# Side chains at the interface of a minibinder and a HigA antidote protein

The starting design was a 91-residue minibinder set against a HigA family addiction module antidote protein from an Omnitrophica bacterium. All structures and all gains, losses and neutral effects described here were computed rather than measured.

Target sequence: MNEKMHPGELLLEELLERGYIPNDFAEQFGLDPQVVLDLCKKESSIDSDLADKLAASLGTSSALWMNLQKSFDEKRMPGDIGC

Starting design: SALAAAAASEEEADFMLEFLTLIMKFRQIKKSPKKKGKKEILKELRKELKKKLRKIIEKGILERFLESYSSRLRKRIERRVKEIEEELKAQ

In silico complex, binder last:
Amino acid sequence: MNEKMHPGELLLEELLERGYIPNDFAEQFGLDPQVVLDLCKKESSIDSDLADKLAASLGTSSALWMNLQKSFDEKRMPGDIGC
Amino acid sequence: SALAAAAASEEEADFMLEFLTLIMKFRQIKKSPKKKGKKEILKELRKELKKKLRKIIEKGILERFLESYSSRLRKRIERRVKEIEEELKAQ
Repeated sequence: MNEKMHPGELLLEELLERGYIPNDFAEQFGLDPQVVLDLCKKESSIDSDLADKLAASLGTSSALWMNLQKSFDEKRMPGDIGC
Repeated sequence: SALAAAAASEEEADFMLEFLTLIMKFRQIKKSPKKKGKKEILKELRKELKKKLRKIIEKGILERFLESYSSRLRKRIERRVKEIEEELKAQ
């Protein structure tokens, strides 16, 4: 648990493991394709609405996604690469 | 910016995600039982995959893309890329 994992890393891993095409995944579950791509690139954050949609689509809890986001935000170091 | 050399640009990251998407599409179609036009579709996907893979290698995009990811996810992506690379050589 020492490594901070952006929730987008988990999302990308799940899409790869399940064989989901990101744009088709987004369309199938009512997500903005750009939001899905931005998450996979670790360029956006998950709010509760998005967490609910990810949970429903992937069969996880919403808390999983929110806890990952919260943990990532809380352990971010000064001078972290924000790009 | 020169500091972005530690990570892929937005355009490079988009290119990598497109490549990974094509890999997943290729694997999905290859696993599909008897799909109409399957061989022709796979032939076109191989051409596109070869083209993208060449650019990724020539410009070092994969390494920059993976720089910000955990060791676990990096290894999974590298495995997928290696598998498709071998697939493309066999054909």

The binder met the target with two helices and a loop. On helix 1, A13, D14 and L17 gathered around target K41, with D14 forming a salt bridge, while T21, M24 and K25 covered a nonpolar patch of target L16, I21 and P22. In the loop, S68, Y69 and S70 hydrogen-bonded to target K42, C40 and E9, respectively. Helix 4 laid L73 and I77 along the target helix bearing L12 and L16, with binder R72 and R76 pairing with its glutamates.

Each mutant was compared with its parent sequence, the best design up to that point. All substitutions were in the binder.

## 1. L73->F

There was reason to expect weaker binding from L73->F. Leucine on helix 4 had rested against target E9, L12 and E13, whereas phenylalanine kept only L12, and binder R80 lost its hydrogen bond to the backbone of target L16. The rigid ring may have fitted this surface poorly. The parent sequence was kept.

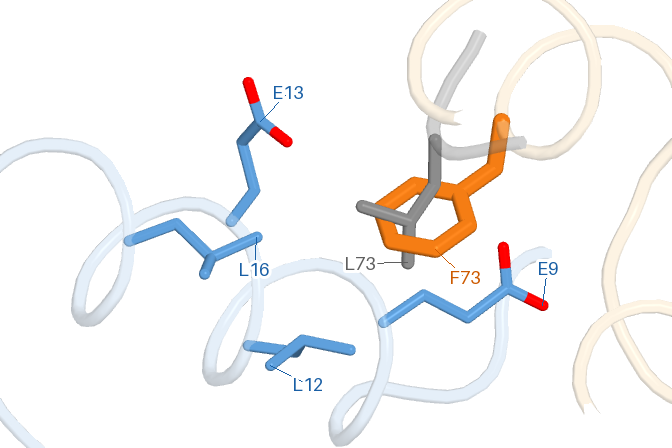
L73->F near target E9, L12, E13 and L16, with the old side chain gray, the new one orange and target residues blue. Dashes in these pictures mark polar contacts in a single prediction; the text goes by what most predictions agree on, which may be fewer bonds.

## 2. A13->P and R80->E

Relative to the parent sequence, A13->P with R80->E was predicted to bind about the same. Proline gave up alanine's contact with target K41, and glutamate lost arginine's hydrogen bond to the backbone of target L16. Binder R76 left target E13 and took over that bond, which may have compensated. Neither substitution was carried forward.

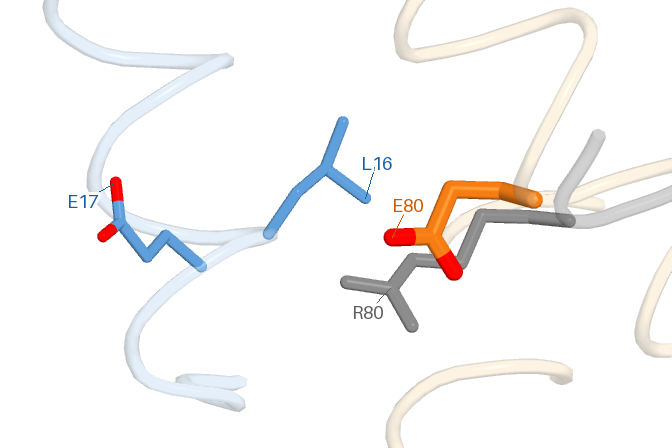
R80->E beside target L16 and E17.

## 3. M24->L

With M24->L, the binder's modelled hold on the target tightened. Methionine on helix 1 had touched target L16 and P22; leucine lay against L16, G19 and I21, and binder Q28 also settled onto target I21. The branched side chain apparently suited this nonpolar patch better. This mutant became the parent sequence.

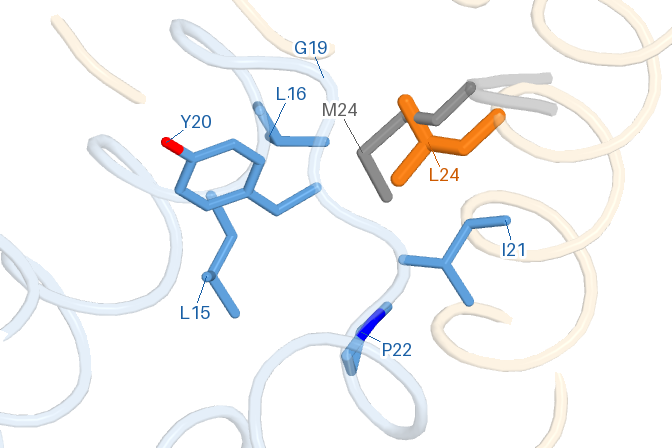
M24->L among target L16, G19, I21 and P22.

## 4. L24->M and I77->Y

The computed change in binding for L24->M with I77->Y was a large decrease. Both original residues had contacted target L16, but the mutant could not be placed reliably, so its contacts were unknown. Restoring methionine undid the previous substitution, and tyrosine may have crowded helix 4 against the target, though their shares were not separated here. Both were discarded.

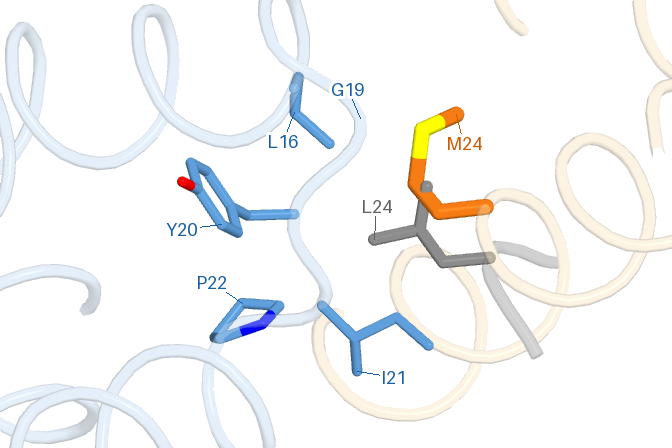
L24->M near target L16, G19, I21 and P22.

## 5. T21->N

The verdict on T21->N was far poorer predicted binding. Threonine on helix 1 had only grazed target I21 and P22, and the mutant gave no dependable complex. Such light contacts did not explain so large a loss, although asparagine's polar amide may have been unwelcome beside these nonpolar residues. Threonine stayed.

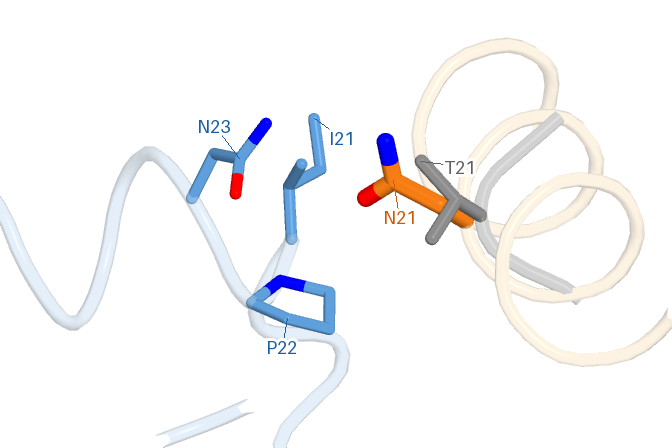
T21->N beside target I21, P22 and N23.

## 6. L73->H

Much weaker binding was to be expected from L73->H. Leucine had lain across target E9, L12 and E13; with histidine, the binder's position became uncertain. A polar ring was plausibly a poor match for a leucine and the carbon stems of two glutamates. The parent sequence stood.

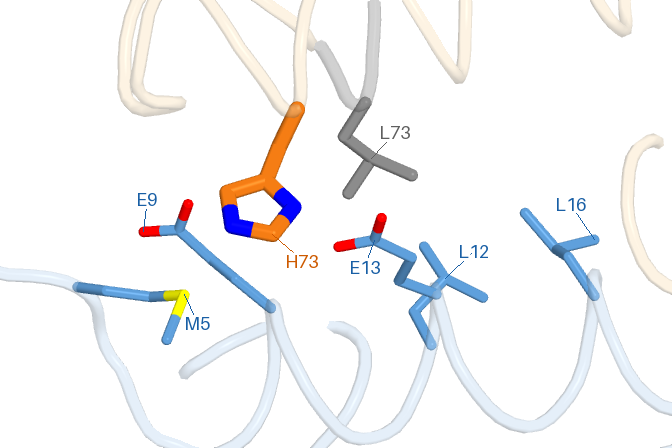
L73->H near target M5, E9, L12, E13 and L16.

## 7. Q28->G

Compared with the parent sequence, Q28->G was predicted to bind worse. Glycine lost glutamine's contact with target I21, and a hydrogen bond from binder S68 to target K42 also disappeared. Besides offering no side chain, glycine may have made helix 1 less stable. The substitution was dropped.

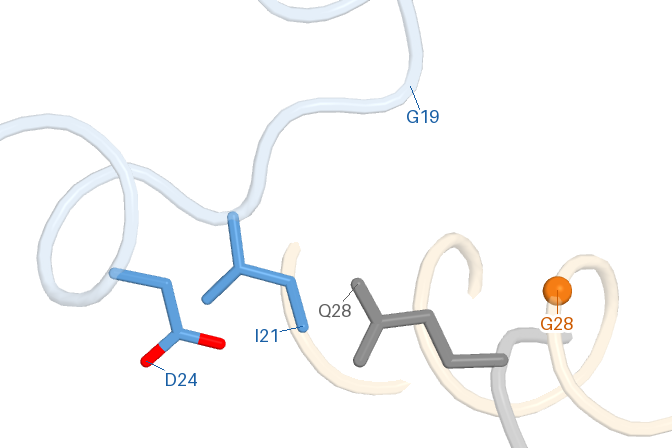
Q28->G near target G19, I21 and D24.

## 8. E10->I

With E10->I, the predicted grip on the target loosened. Glutamate on helix 1 had sat close to the like charge of target E43, which isoleucine scarcely reached. Removing that repulsion might have seemed helpful, so the contacts did not account for the result. Glutamate was retained.

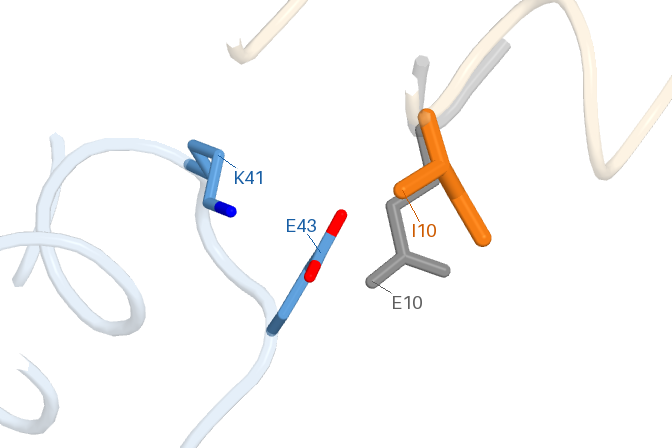
E10->I beside target K41 and E43.

## 9. L24->K and R80->E

For L24->K with R80->E, computed binding showed a large decrease. Leucine had covered target L16, G19 and I21, and arginine had bonded to the backbone of L16; no trustworthy arrangement emerged for the mutant. Since R80->E had been tolerated in mutant 2, a charged lysine on the nonpolar patch was the likelier cause, though it was not tested alone. Neither was kept.

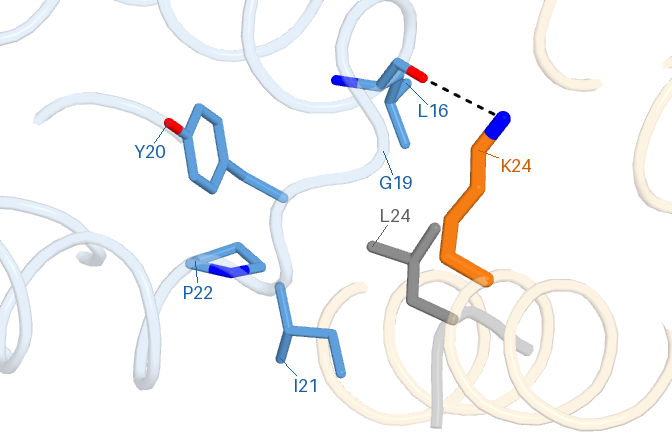
L24->K among target L16, G19, I21 and P22.

## 10. S70->L and I77->T

The upshot of S70->L with I77->T was much poorer predicted binding. Serine in the loop had held target E9 through both backbone and side-chain hydrogen bonds, and isoleucine had leaned on target L16. The mutant had no reliable placement. Losing the serine hydroxyl, or making position 77 smaller and more polar, could each have contributed. The pair was set aside.

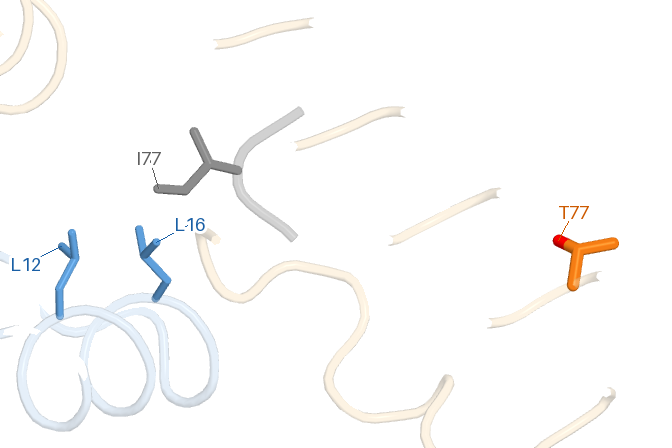
I77->T near target L12 and L16, with the mutant superimposed on the earlier design's pose.

## 11. D14->E

There were grounds to expect that D14->E weakened binding. Aspartate on helix 1 had both pressed against target K41 and formed a salt bridge with it, while glutamate hardly met it. As the charge was unchanged, the extra methylene probably put the carboxylate out of position. Aspartate remained.

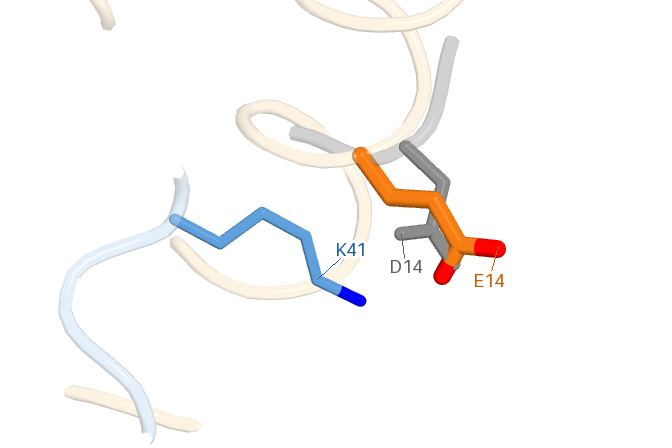
D14->E beside target K41.

## 12. I77->L

Against the parent sequence, I77->L was modelled as binding worse. Leucine only brushed target L16, where isoleucine had sat closely, and binder L73 lost target L12. On helix 1, T21 gained contact with target I21, while Q28 traded that residue for a hydrogen bond to the backbone of target G19. Shape seemed to matter, since these two side chains differ only in branching. Isoleucine was kept.

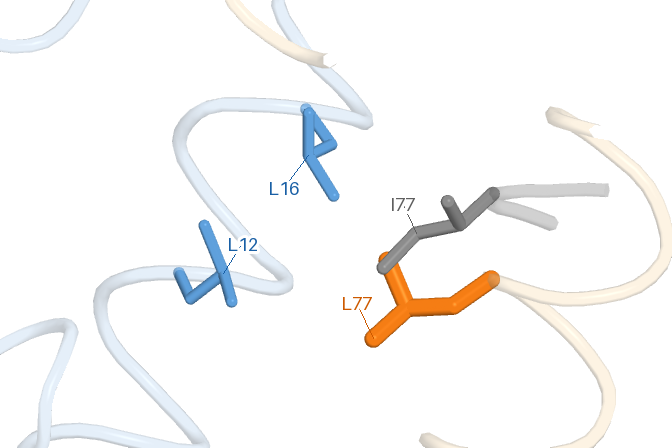
I77->L near target L12 and L16.

## 13. L17->M

With L17->M, the binder's predicted hold grew tighter. Leucine on helix 1 had touched target C40 and K41; methionine kept both and also reached L12 and L37. Its longer, flexible chain likely filled this nonpolar space more fully. Binder D14 lost its packing against target K41, though not the salt bridge, and binder Q28 eased away from target I21. This mutant became the parent sequence.

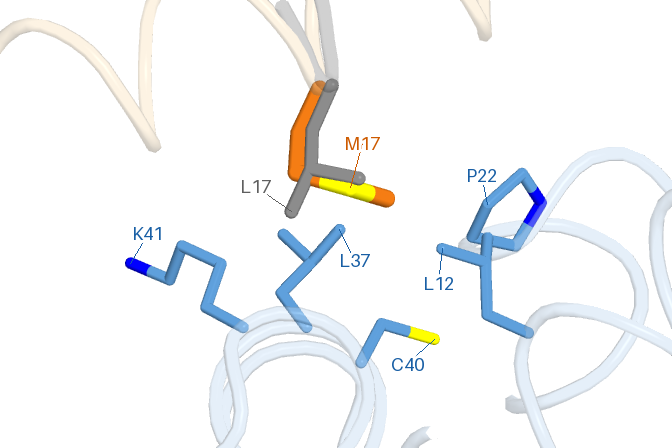
L17->M among target L12, P22, L37, C40 and K41.

## 14. Q28->V

The computed change in binding for Q28->V was essentially none. Valine made proper contact with target I21, which glutamine by then only skimmed, but binder M17 lost target L12. The two effects may have cancelled. Glutamine stayed.

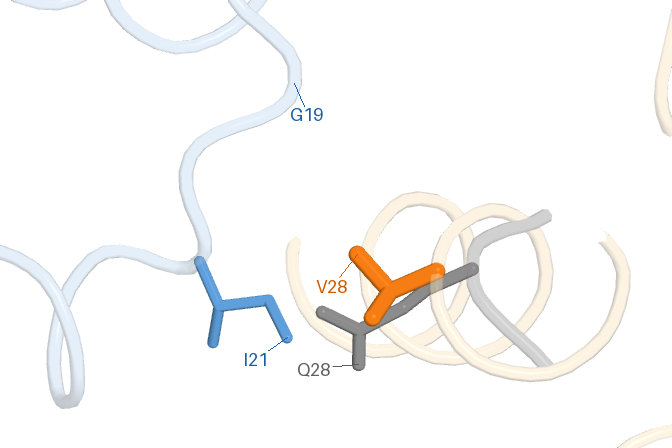
Q28->V beside target G19 and I21.

## 15. A13->Y and S68->L

The conclusion on A13->Y with S68->L was far poorer modelled binding. Tyrosine still touched target K41, and leucine preserved the loop's backbone hydrogen bond to target K42. However, binder M17 lost target C40 and K41. The bulky tyrosine, one helical turn away, might have displaced it, but the loop substitution could also have been responsible. Neither was adopted.

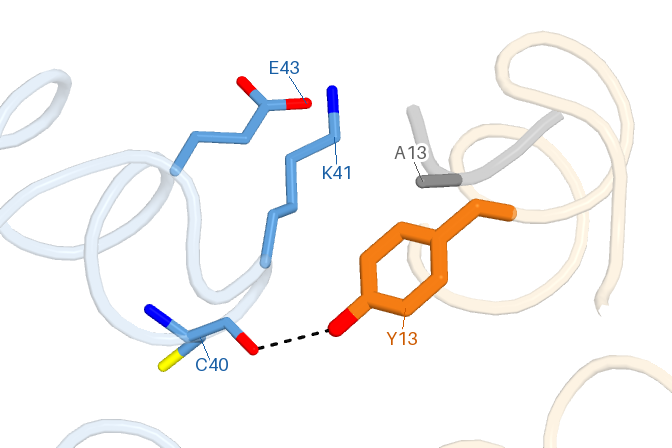
A13->Y near target C40, K41 and E43.

## 16. L73->H

In the parent sequence carrying M17, L73->H was expected to weaken binding. Histidine kept target E9 but exchanged L12 and E13 for M5 and L10. Binder R72 lost its salt bridge to target E13, and binder I77 left target L16. New contacts from binder L20 to target L12 and binder S71 to target E3 apparently did not make up for this. Leucine was retained.

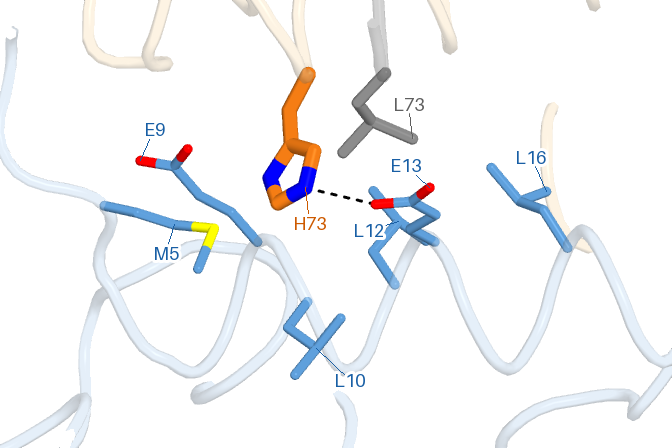
L73->H among target M5, E9, L10, L12 and E13.

## 17. L73->V and R80->N

Relative to the parent sequence, L73->V with R80->N was predicted to bind better. Valine kept only target E9, and asparagine lost arginine's hydrogen bond to target L16, scarcely reaching that residue. Meanwhile binder L20 gained target L12, and binder I77 moved from target L16 to L12. The smaller side chains may have let the helices settle around target L12, but neither substitution could be credited alone. Both were carried forward.

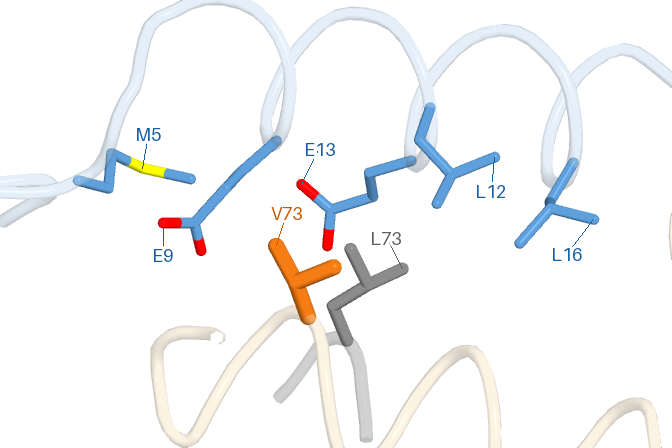
L73->V near target M5, E9, L12, E13 and L16.

## The final design and the target's preferences

The best design overall combined L17->M, M24->L, L73->V and R80->N. It was predicted to bind far better than the starting design, with a confidently modelled interface.

Final design: SALAAAAASEEEADFMMEFLTLILKFRQIKKSPKKKGKKEILKELRKELKKKLRKIIEKGILERFLESYSSRVRKRIERNVKEIEEELKAQ

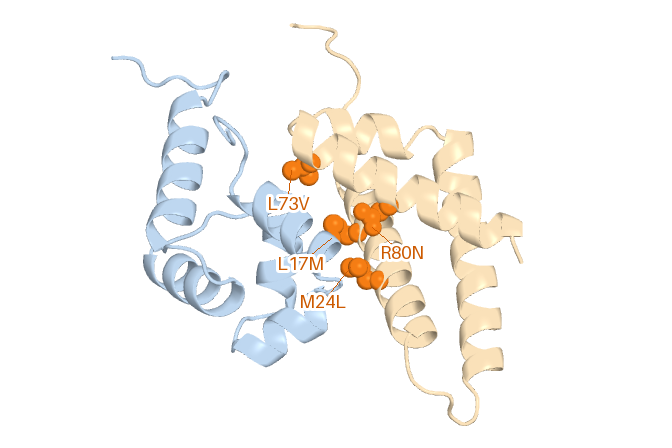
The whole final complex, with the target pale blue, the binder pale orange and side chains that differ from the start as orange spheres.

The predictions favored nonpolar side chains of particular shapes: methionine at binder position 17 against target L12, C40 and K41, leucine at 24 against target L16, G19 and I21, and isoleucine at 77, which joined binder L20 on target L12. Position 73 did best with an aliphatic residue, either leucine or, alongside asparagine at 80, valine.

Around this core, they favored a short aspartate at 14 for the salt bridge to target K41, threonine at 21 and, for unclear reasons, glutamate at 10. The binder's S68, Y69 and S70 loop kept its hydrogen bonds to target K42, C40 and E9, and binder R72 its salt bridge to target E13, although none of these residues was tested alone.

The predictions disfavored rings at 73, glycine at 28, asparagine at 21, and even the conservative D14->E and I77->L. Lysine at 24, tyrosine at 13 or 77, threonine at 77 and leucine at 68 or 70 also warranted caution, though each appeared only in a double mutant.